The target was the pyrroline-5-carboxylate reductase catalytic N-terminal domain-containing protein from Leuconostoc.

Target sequence: MTIAIIGAGNIGRAIATNLSKHGQQFLLANRTVSKAKHLADEIGDNATVVTVEEAIDQADTIILAIFFADEKQLIEKYQQQLASKLVIDPSNPISFDATGTMSRTLPDGVSAGSEIKKLLLADTLYAKAFGSLDAKTLIAGGDYQDSQVILYFAADTSKAIDKVSELITNAGFAPKLVGTVDESALDIEVGGALHQMGGLNGAVPTLDSVK

Starting minibinder: MSIIESLEEFISRYLDEEETEEFLEEFAEDPDSLEVMRKIIKVIRKRYGEDNEEVNKAIAKFLQENFSV

Modelled complex:
């Protein structure tokens, strides 16, 4: 598994930090190259800075740790190069106004994961993952109150499920499949029953706390 | 770049050194707090005008880049 993280914002930093803590090597790309270089300097030898194009060309597993609106543009641009790869999508369909008010950018009941999946070629694998916890909780890692933190995910095929489960485990978290993307991704997006800024009410789900 | 470093770079464009240090201290106690961010935003918008399109776009961009979950 050759892993690329595209995006050096707070979510990308959290994923990269946790993967590096567990010895996982990865390619790191960001549209603003200096942000990728700064993050790689903090992480050390496990991160290799590449361009976005190089990340897509070289990796078989691509984490799109960028904004939901930017994912659509990137996927439209690189649709063919993403063929036969696994795309992992932590994004949430949110925006902020100048007063700091957060709102969803999709109608109620419309899954961001389902919408992104529609943009991919049939042979491109997709999973909704890493987006059910806020960045503060995610960067803190997979150990909380003497238990392992759960990361919920949605995926459609055994191959995607196996790869995402391995990746979440390598990041130090406990993977928990919630269903297919079309059935379950909405539950793990902002406002969903299994999202920290939704039905979890700010809680950190752990193996001990979830029965 | 850490969220605290990103916040310092952003708010120092609009606030003086003393104000910047005070807000960074408050933010460090709860570094993902939108409540502290909204306090900072109110000060900036009051000072530069609540209908200032350039400032409003910069605020929204900063929030999107640093506070999207």
């Amino acid at each position: 598994m050759t892993i690329a993280i595209i995006g050096a914002g707070n979510i990308g930093r959290a994923i990269a930090t946790n993967l590096s803590k567990h010895g996982q090597q990865f390619l790191l790309a960001n549209r603003t190259v200096s942000k990728a270089k700064h993050l790689a300097d903090e992480i050390g030898d496990n991160a290799t800075v590449v361009t976005v194009e190089e990340a897509i060309d070289q990796a078989d597993t691509i984490i799109l740790a960028i904004f939901f609106a930017d994912e659509k543009q990137l996927i439209e641009k690189y649709q063919q190069q993403l063929a036969s790869k696994l795309v992992i999508d932590p994004s949430n369909p949110i925006s902020f106004d100048a007063t700091g008010t957060m709102s969803r950018t999709l109608p109620d009941g419309v899954s961001a994961g389902s919408e992104i999946k529609k943009l991919l070629l049939a042979d491109t694998l997709y999973a909704k993952a890493f987006g059910s916890l806020d960045a503060k909780t995610l960067i803190a890692g997979g150990d909380y109150q003497d238990s392992q933190v759960i990361l919920y995910f949605a995926a459609d095929t055994s191959k995607a499920i196996d790869k995402v489960s391995e990746l979440i485990t390598n990041a130090g978290f406990a993977p928990k499949l919630v269903g297919t993307v079309d059935e379950s991704a909405l539950d793990i997006e902002v406002g969903g029953a299994l999202h920290q800024m939704g039905g979890l009410n700010g809680a950190v789900p752990t193996l001990d706390s979830v029965k | 770049m850490s969220i605290i470093e990103s916040l310092e770079e952003f708010i120092s464009r609009y606030l003086d050194e003393e104000e910047t240090e005070e807000f960074l201290e408050e933010f460090a106690e709860d570094p993902d707090s939108l409540e502290v961010m909204r306090k900072i935003i109110k000060v900036i918008r009051k000072r530069y005008g609540e209908d200032n399109e350039e400032v409003n776009k910069a605020i929204a961009k900063f929030l999107q880049e640093n506070f999207s979950v």

Every structure and outcome here came from a structural model, so take them as likely predictions that no experiment has checked.

## Variant 1: positions 32 and 68

We begin with two changes to the binder's loops, Asp32 to Glu and Ser68 to Tyr. The aspartate had rested against the target's Lys136, and the serine against its Ile94.

Computed binding went down, and the starting design remained the incumbent. Glu32 kept the lysine contact, while Tyr68 touched target Asn92, Ile94, Asp134, Val190 and Met197 and hydrogen-bonded to His195. That richer set of contacts did not explain the decline.

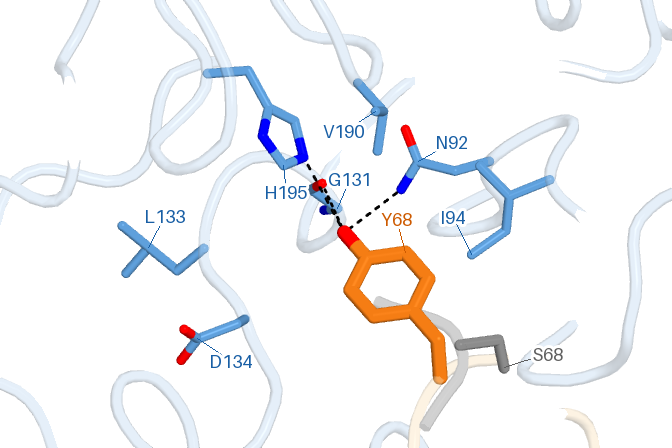
Ser68 to Tyr near target Asn92, Ile94, Asp134 and His195, with the old side chain gray, the new one orange and target residues blue. Here and below, any dashes link polar atoms that lie close in one sampled model; some don't hold up in repeat predictions, and the text doesn't count them.

## Variant 2: positions 34 and 63

Next came Leu34 to Val in the binder's third helix and Leu63 to Pro in its fourth. Both leucines had leaned on target Phe96.

Predicted affinity was far lower, and the binder could not be placed reliably. Proline lacks the amide hydrogen that a helix uses, so it may have disrupted the fourth helix, though the valine could have contributed.

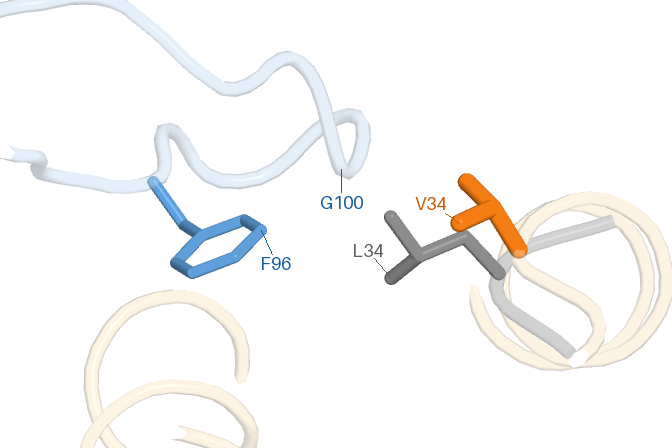
Leu34 to Val near target Phe96 and Gly100, with the variant laid onto the incumbent's pose.

## Variant 3: position 3

Ile3 to Asn replaced a first-helix side chain that only grazed target Asn10.

Computed binding held about level, so the isoleucine stayed. The new amide hydrogen-bonded to Asn10, perhaps gaining little over the bonds both groups could make with water.

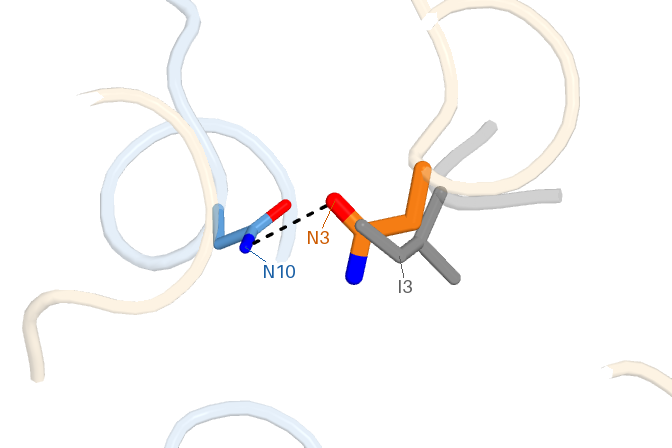
Ile3 to Asn beside target Asn10.

## Variant 4: position 69

Now to the binder's last residue, with Val69 to Gln. The valine had contacted target Asp134, Val190, His195 and Met197, while its backbone hydrogen-bonded to Asn92.

Predicted affinity was higher, making this the incumbent. Gln69 kept the Asn92 bond but lay against target Ile11, Ile66 and Phe67, hydrogen-bonding to the backbone of Ile11 and Ala65. Its amide probably anchored the tail in a way valine could not. Elsewhere, binder Ile3 and Phe27 engaged target Lys136, while binder Glu65 eased off target Phe67.

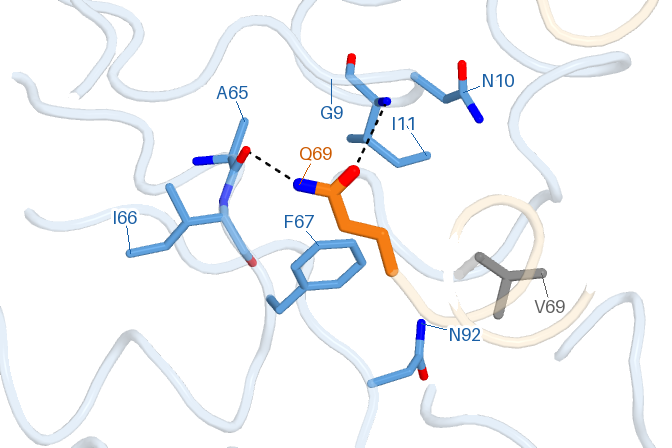
Val69 to Gln among target Ile11, Ala65, Ile66, Phe67 and Asn92.

## Variant 5: positions 45 and 69

Arg45 to His was paired with Gln69 to Ile. The arginine had brushed target Ala98 and Thr99, and the glutamine had made the contacts we just met.

Computed binding went down sharply, and both changes were dropped. His45 touched target Thr99, but Ile69 retained only the backbone bond to Asn92, and contacts with target Lys136 and Gln196 were lost elsewhere. Isoleucine's side chain cannot hydrogen-bond, which plausibly mattered, although it was not tested alone.

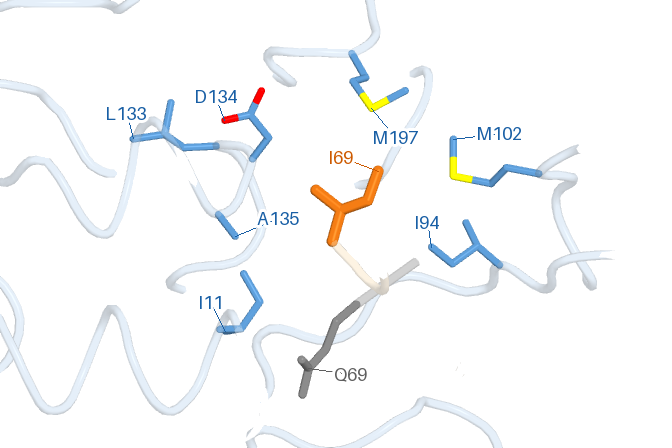
Gln69 to Ile with target Ile11, Ile94, Asp134 and Met197.

## Variant 6: positions 59 and 60

The fourth helix received Ile59 to Met and Ala60 to Gln. The isoleucine had sat against target Ala98, while the alanine skimmed Phe96, Asp97 and Ala98.

The pair gave much lower predicted affinity. Gln60 bonded to the backbone of target Phe96 and touched Asp97 and Ala98, but Met59 scarcely reached Ala98. Contacts with target Lys136, Gln196 and Gly202 also disappeared, suggesting that a local gain came at the expense of the wider fit.

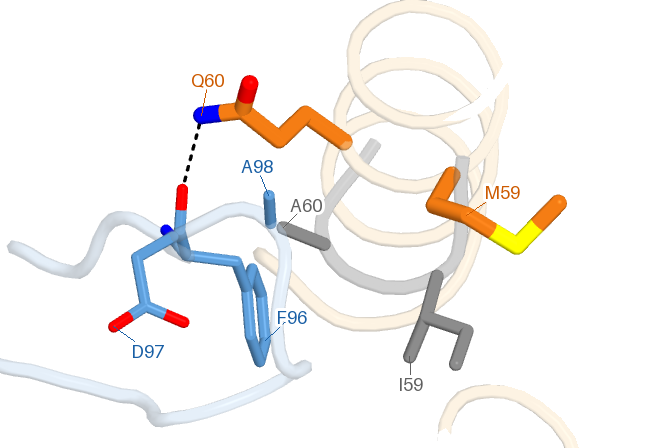
Ile59 to Met and Ala60 to Gln beside target Phe96, Asp97 and Ala98.

## Variant 7: positions 3, 27 and 33

Ile3 to Val, Phe27 to Trp and Ser33 to Gln all altered neighbours of target Lys136. The isoleucine and phenylalanine had pressed against it, the latter adding a backbone hydrogen bond, and the serine had bonded to both it and target Asp134.

Computed binding went down a long way. Gln33 still touched the lysine, but without serine's hydrogen bonds. Val3 merely grazed target Asn10, Trp27 found no lasting partner, and binder residues 30 to 32 lost contacts too. Together, the resized side chains probably unsettled the fit around Lys136.

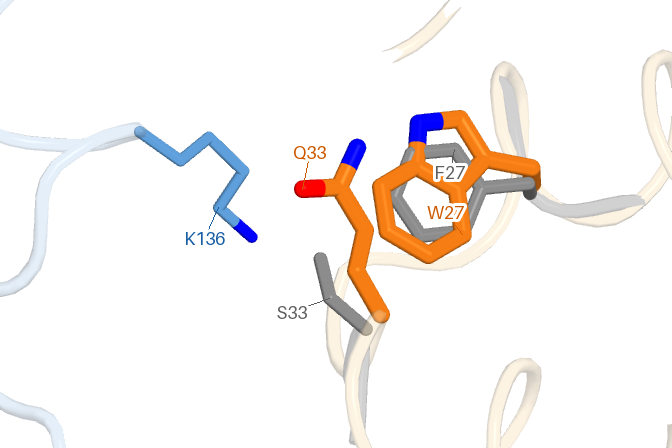
Ser33 to Gln and Phe27 to Trp near target Lys136, with the old binder laid onto the new pose.

## Variant 8: positions 31 and 32

In the loop before the third helix came Pro31 to Thr and Asp32 to Asn. The proline's backbone had hydrogen-bonded to target Gln196, and the aspartate had touched Gly202.

Computed binding went up, and both changes were carried forward. The old contacts survived, while Thr31 reached target Tyr144 and Val204 and bonded to the backbone of Gly202. Asn32 bonded to the backbone of target Asn201. Small, neutral hydrogen-bond donors seemed to suit this target loop, though neither change could take sole credit.

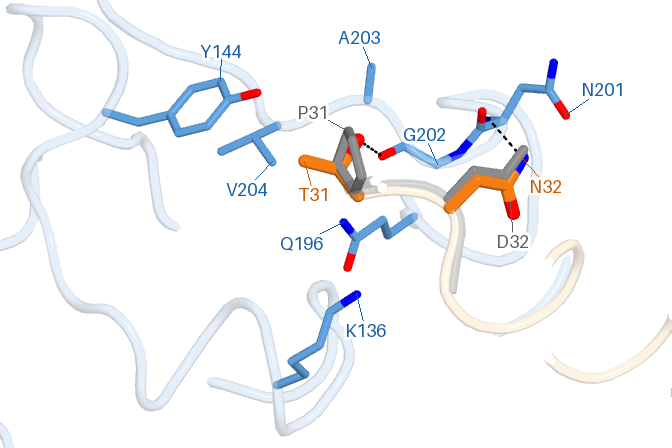
Pro31 to Thr and Asp32 to Asn with target Tyr144, Gln196, Asn201, Gly202 and Val204.

## Variant 9: positions 27 and 60

Here Phe27 to Gln accompanied Ala60 to Leu. The phenylalanine had held target Lys136, and the alanine had lightly touched target residues 96 to 98.

Predicted affinity was far lower than the incumbent's. Leu60 settled against target Asp97 and Ala98, but Gln27 made no stable contact. Binder Ile3 let go of the lysine, and binder Thr31 lost target Tyr144 and Gln196. The missing ring may have supported that whole region.

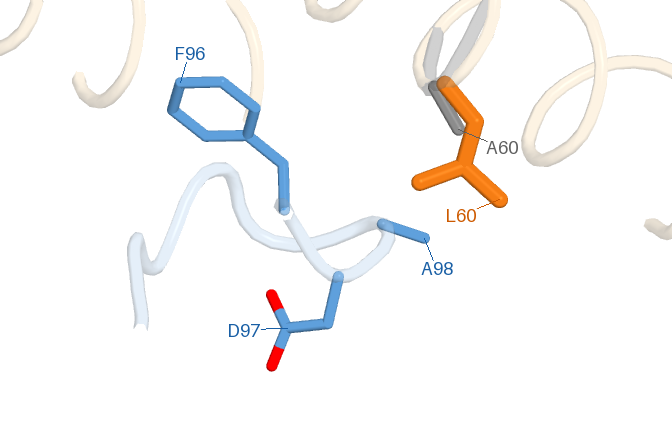
Ala60 to Leu near target Phe96, Asp97 and Ala98, with the old binder laid onto the new pose.

## Variant 10: positions 27, 41 and 65

This variant combined Phe27 to Tyr, Ile41 to Ala and Glu65 to Lys. On the target, the phenylalanine had contacted Lys136, the isoleucine Thr99, and the glutamate, faintly, Asn10 and Phe67.

Computed binding went down, so the incumbent stood. Tyr27 and Lys65 preserved their predecessors' contacts, whereas Ala41 hardly reached target Ala98 and Thr99. Lost bulk there was a plausible cause, though the charge reversal could also have mattered.

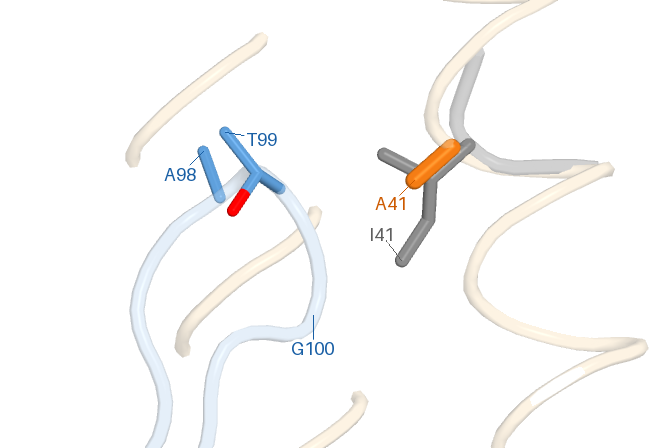
Ile41 to Ala beside target Ala98, Thr99 and Gly100.

## Variant 11: position 67

Phe67 to Val, in the binder, removed a ring that had lain against target Phe96.

Predicted affinity came out lower. Val67 still touched Phe96 and added target Met197, but binder Gln69 lost its bond to target Ile11. Perhaps the larger ring both fitted its aromatic partner better and helped position the tail.

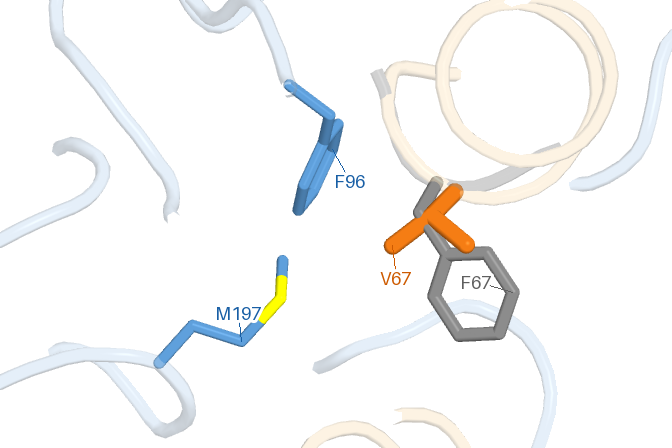
Binder Phe67 to Val with target Phe96 and Met197.

## Variant 12: positions 16, 34 and 65

Asp16 to Ser, Leu34 to Pro and Glu65 to Lys arrived together. The aspartate had lacked a regular partner, the leucine had touched target Phe96 and Met197, and the glutamate had skimmed target Asn10 and Phe67.

Computed binding went down steeply, leaving no dependable arrangement to inspect. The same lysine had allowed a defined complex before, so suspicion fell mainly on proline distorting the start of the third helix, without clearing the serine.

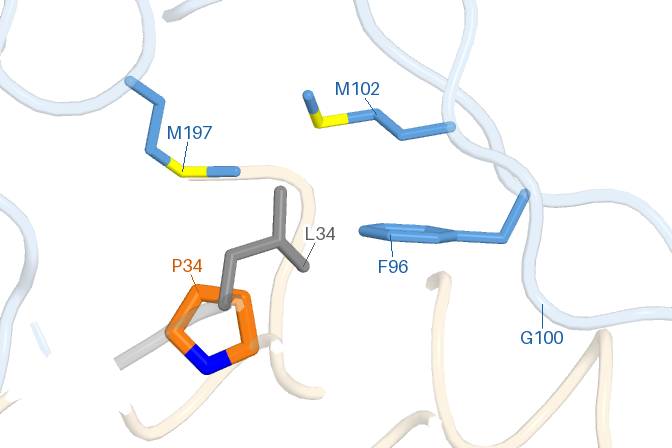
Leu34 to Pro near target Phe96, Gly100, Met102 and Met197.

## Variant 13: positions 34, 60 and 68

Then came Leu34 to Gly, Ala60 to Ile and Ser68 to Ala. On the target, the leucine had met Phe96 and Met197, the alanine had brushed residues 96 to 98, and the serine had rested on Phe67.

Predicted affinity was higher, and all three entered the incumbent. Ile60 lay against target Asp97 and Ala98, and Ala68 against target Ile94 and Phe96. Gly34 had no persistent contact, and binder Arg38 lost its bond to target Gly100. The new nonpolar packing may have outweighed those losses.

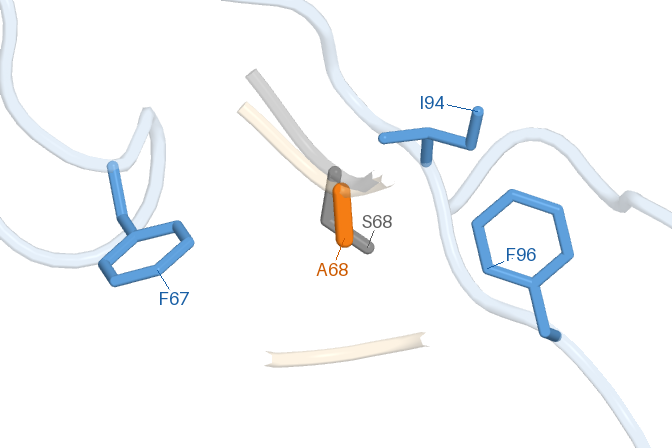
Ser68 to Ala among target Phe67, Ile94 and Phe96.

## Variant 14: position 27

Phe27 to Tyr returned on its own, adding a hydroxyl to the ring beside target Lys136.

Predicted affinity was essentially unchanged, and phenylalanine stayed. Tyr27 kept both the packing and the backbone bond, although binder Asn66 lost a hydrogen bond to target Asn10. Either six-membered ring apparently suited the lysine.

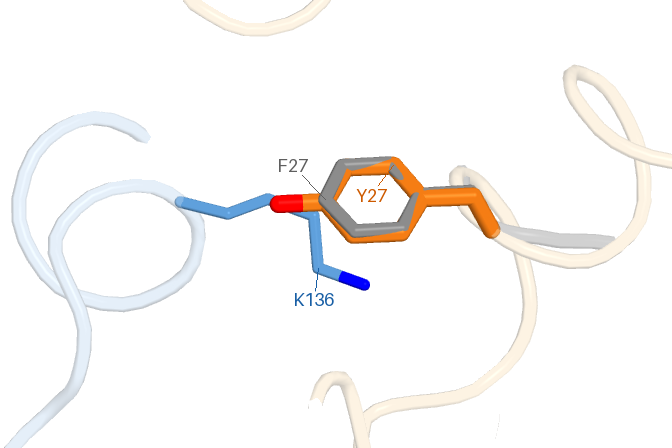
Phe27 to Tyr beside target Lys136.

## Variant 15: position 3

Ile3 to Leu reshaped another side chain resting on target Lys136.

Computed binding stayed about the same, and the change was not kept. Leu3 touched both Lys136 and target Asn10, suggesting that the extra contact added little.

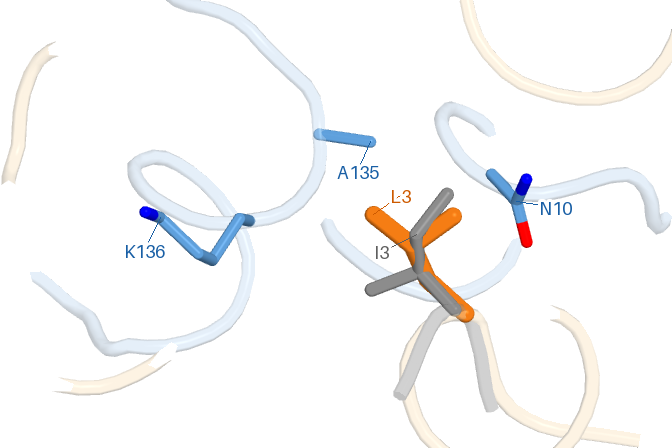
Ile3 to Leu with target Asn10, Ala135 and Lys136.

## What the predictions favored

The best design was variant 13, with far higher predicted affinity than the start and a confidently modelled interface. It carried Pro31 to Thr, Asp32 to Asn, Leu34 to Gly, Ala60 to Ile, Ser68 to Ala and Val69 to Gln.

Final sequence: MSIIESLEEFISRYLDEEETEEFLEEFAEDTNSGEVMRKIIKVIRKRYGEDNEEVNKAIIKFLQENFAQ

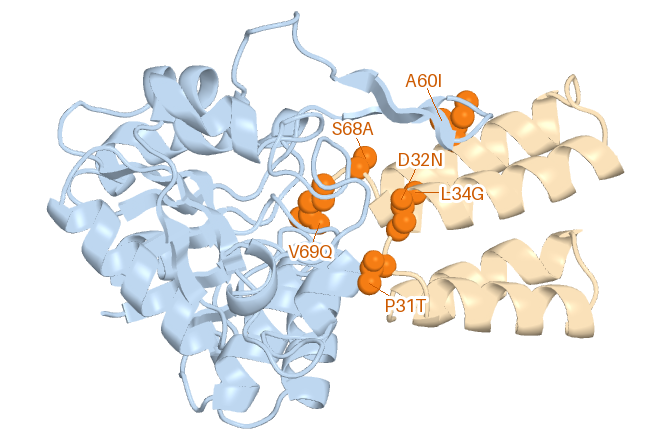
The final complex, with the target pale blue, the binder pale orange and side chains that differ from the start as orange spheres.

So what did this target want? Where it offered backbone groups, the predictions favored neutral polar side chains: binder Gln69 at target Ile11 and Ala65, and the binder pair Thr31 and Asn32 at target Gly202 and Asn201. Around target Lys136, they favored phenylalanine or tyrosine at binder position 27 and keeping the small hydroxyl of Ser33, while position 3 was more tolerant.

Along target residues 94 to 99, they favored nonpolar packing from binder Ile41, Ile59, Ile60, Leu63, Phe67 and Ala68. With the caution that most changes came in groups, the predictions argued against proline in the contacting helices, smaller side chains at binder positions 41 and 67, tryptophan or glutamine at 27, and giving up the amide at 69.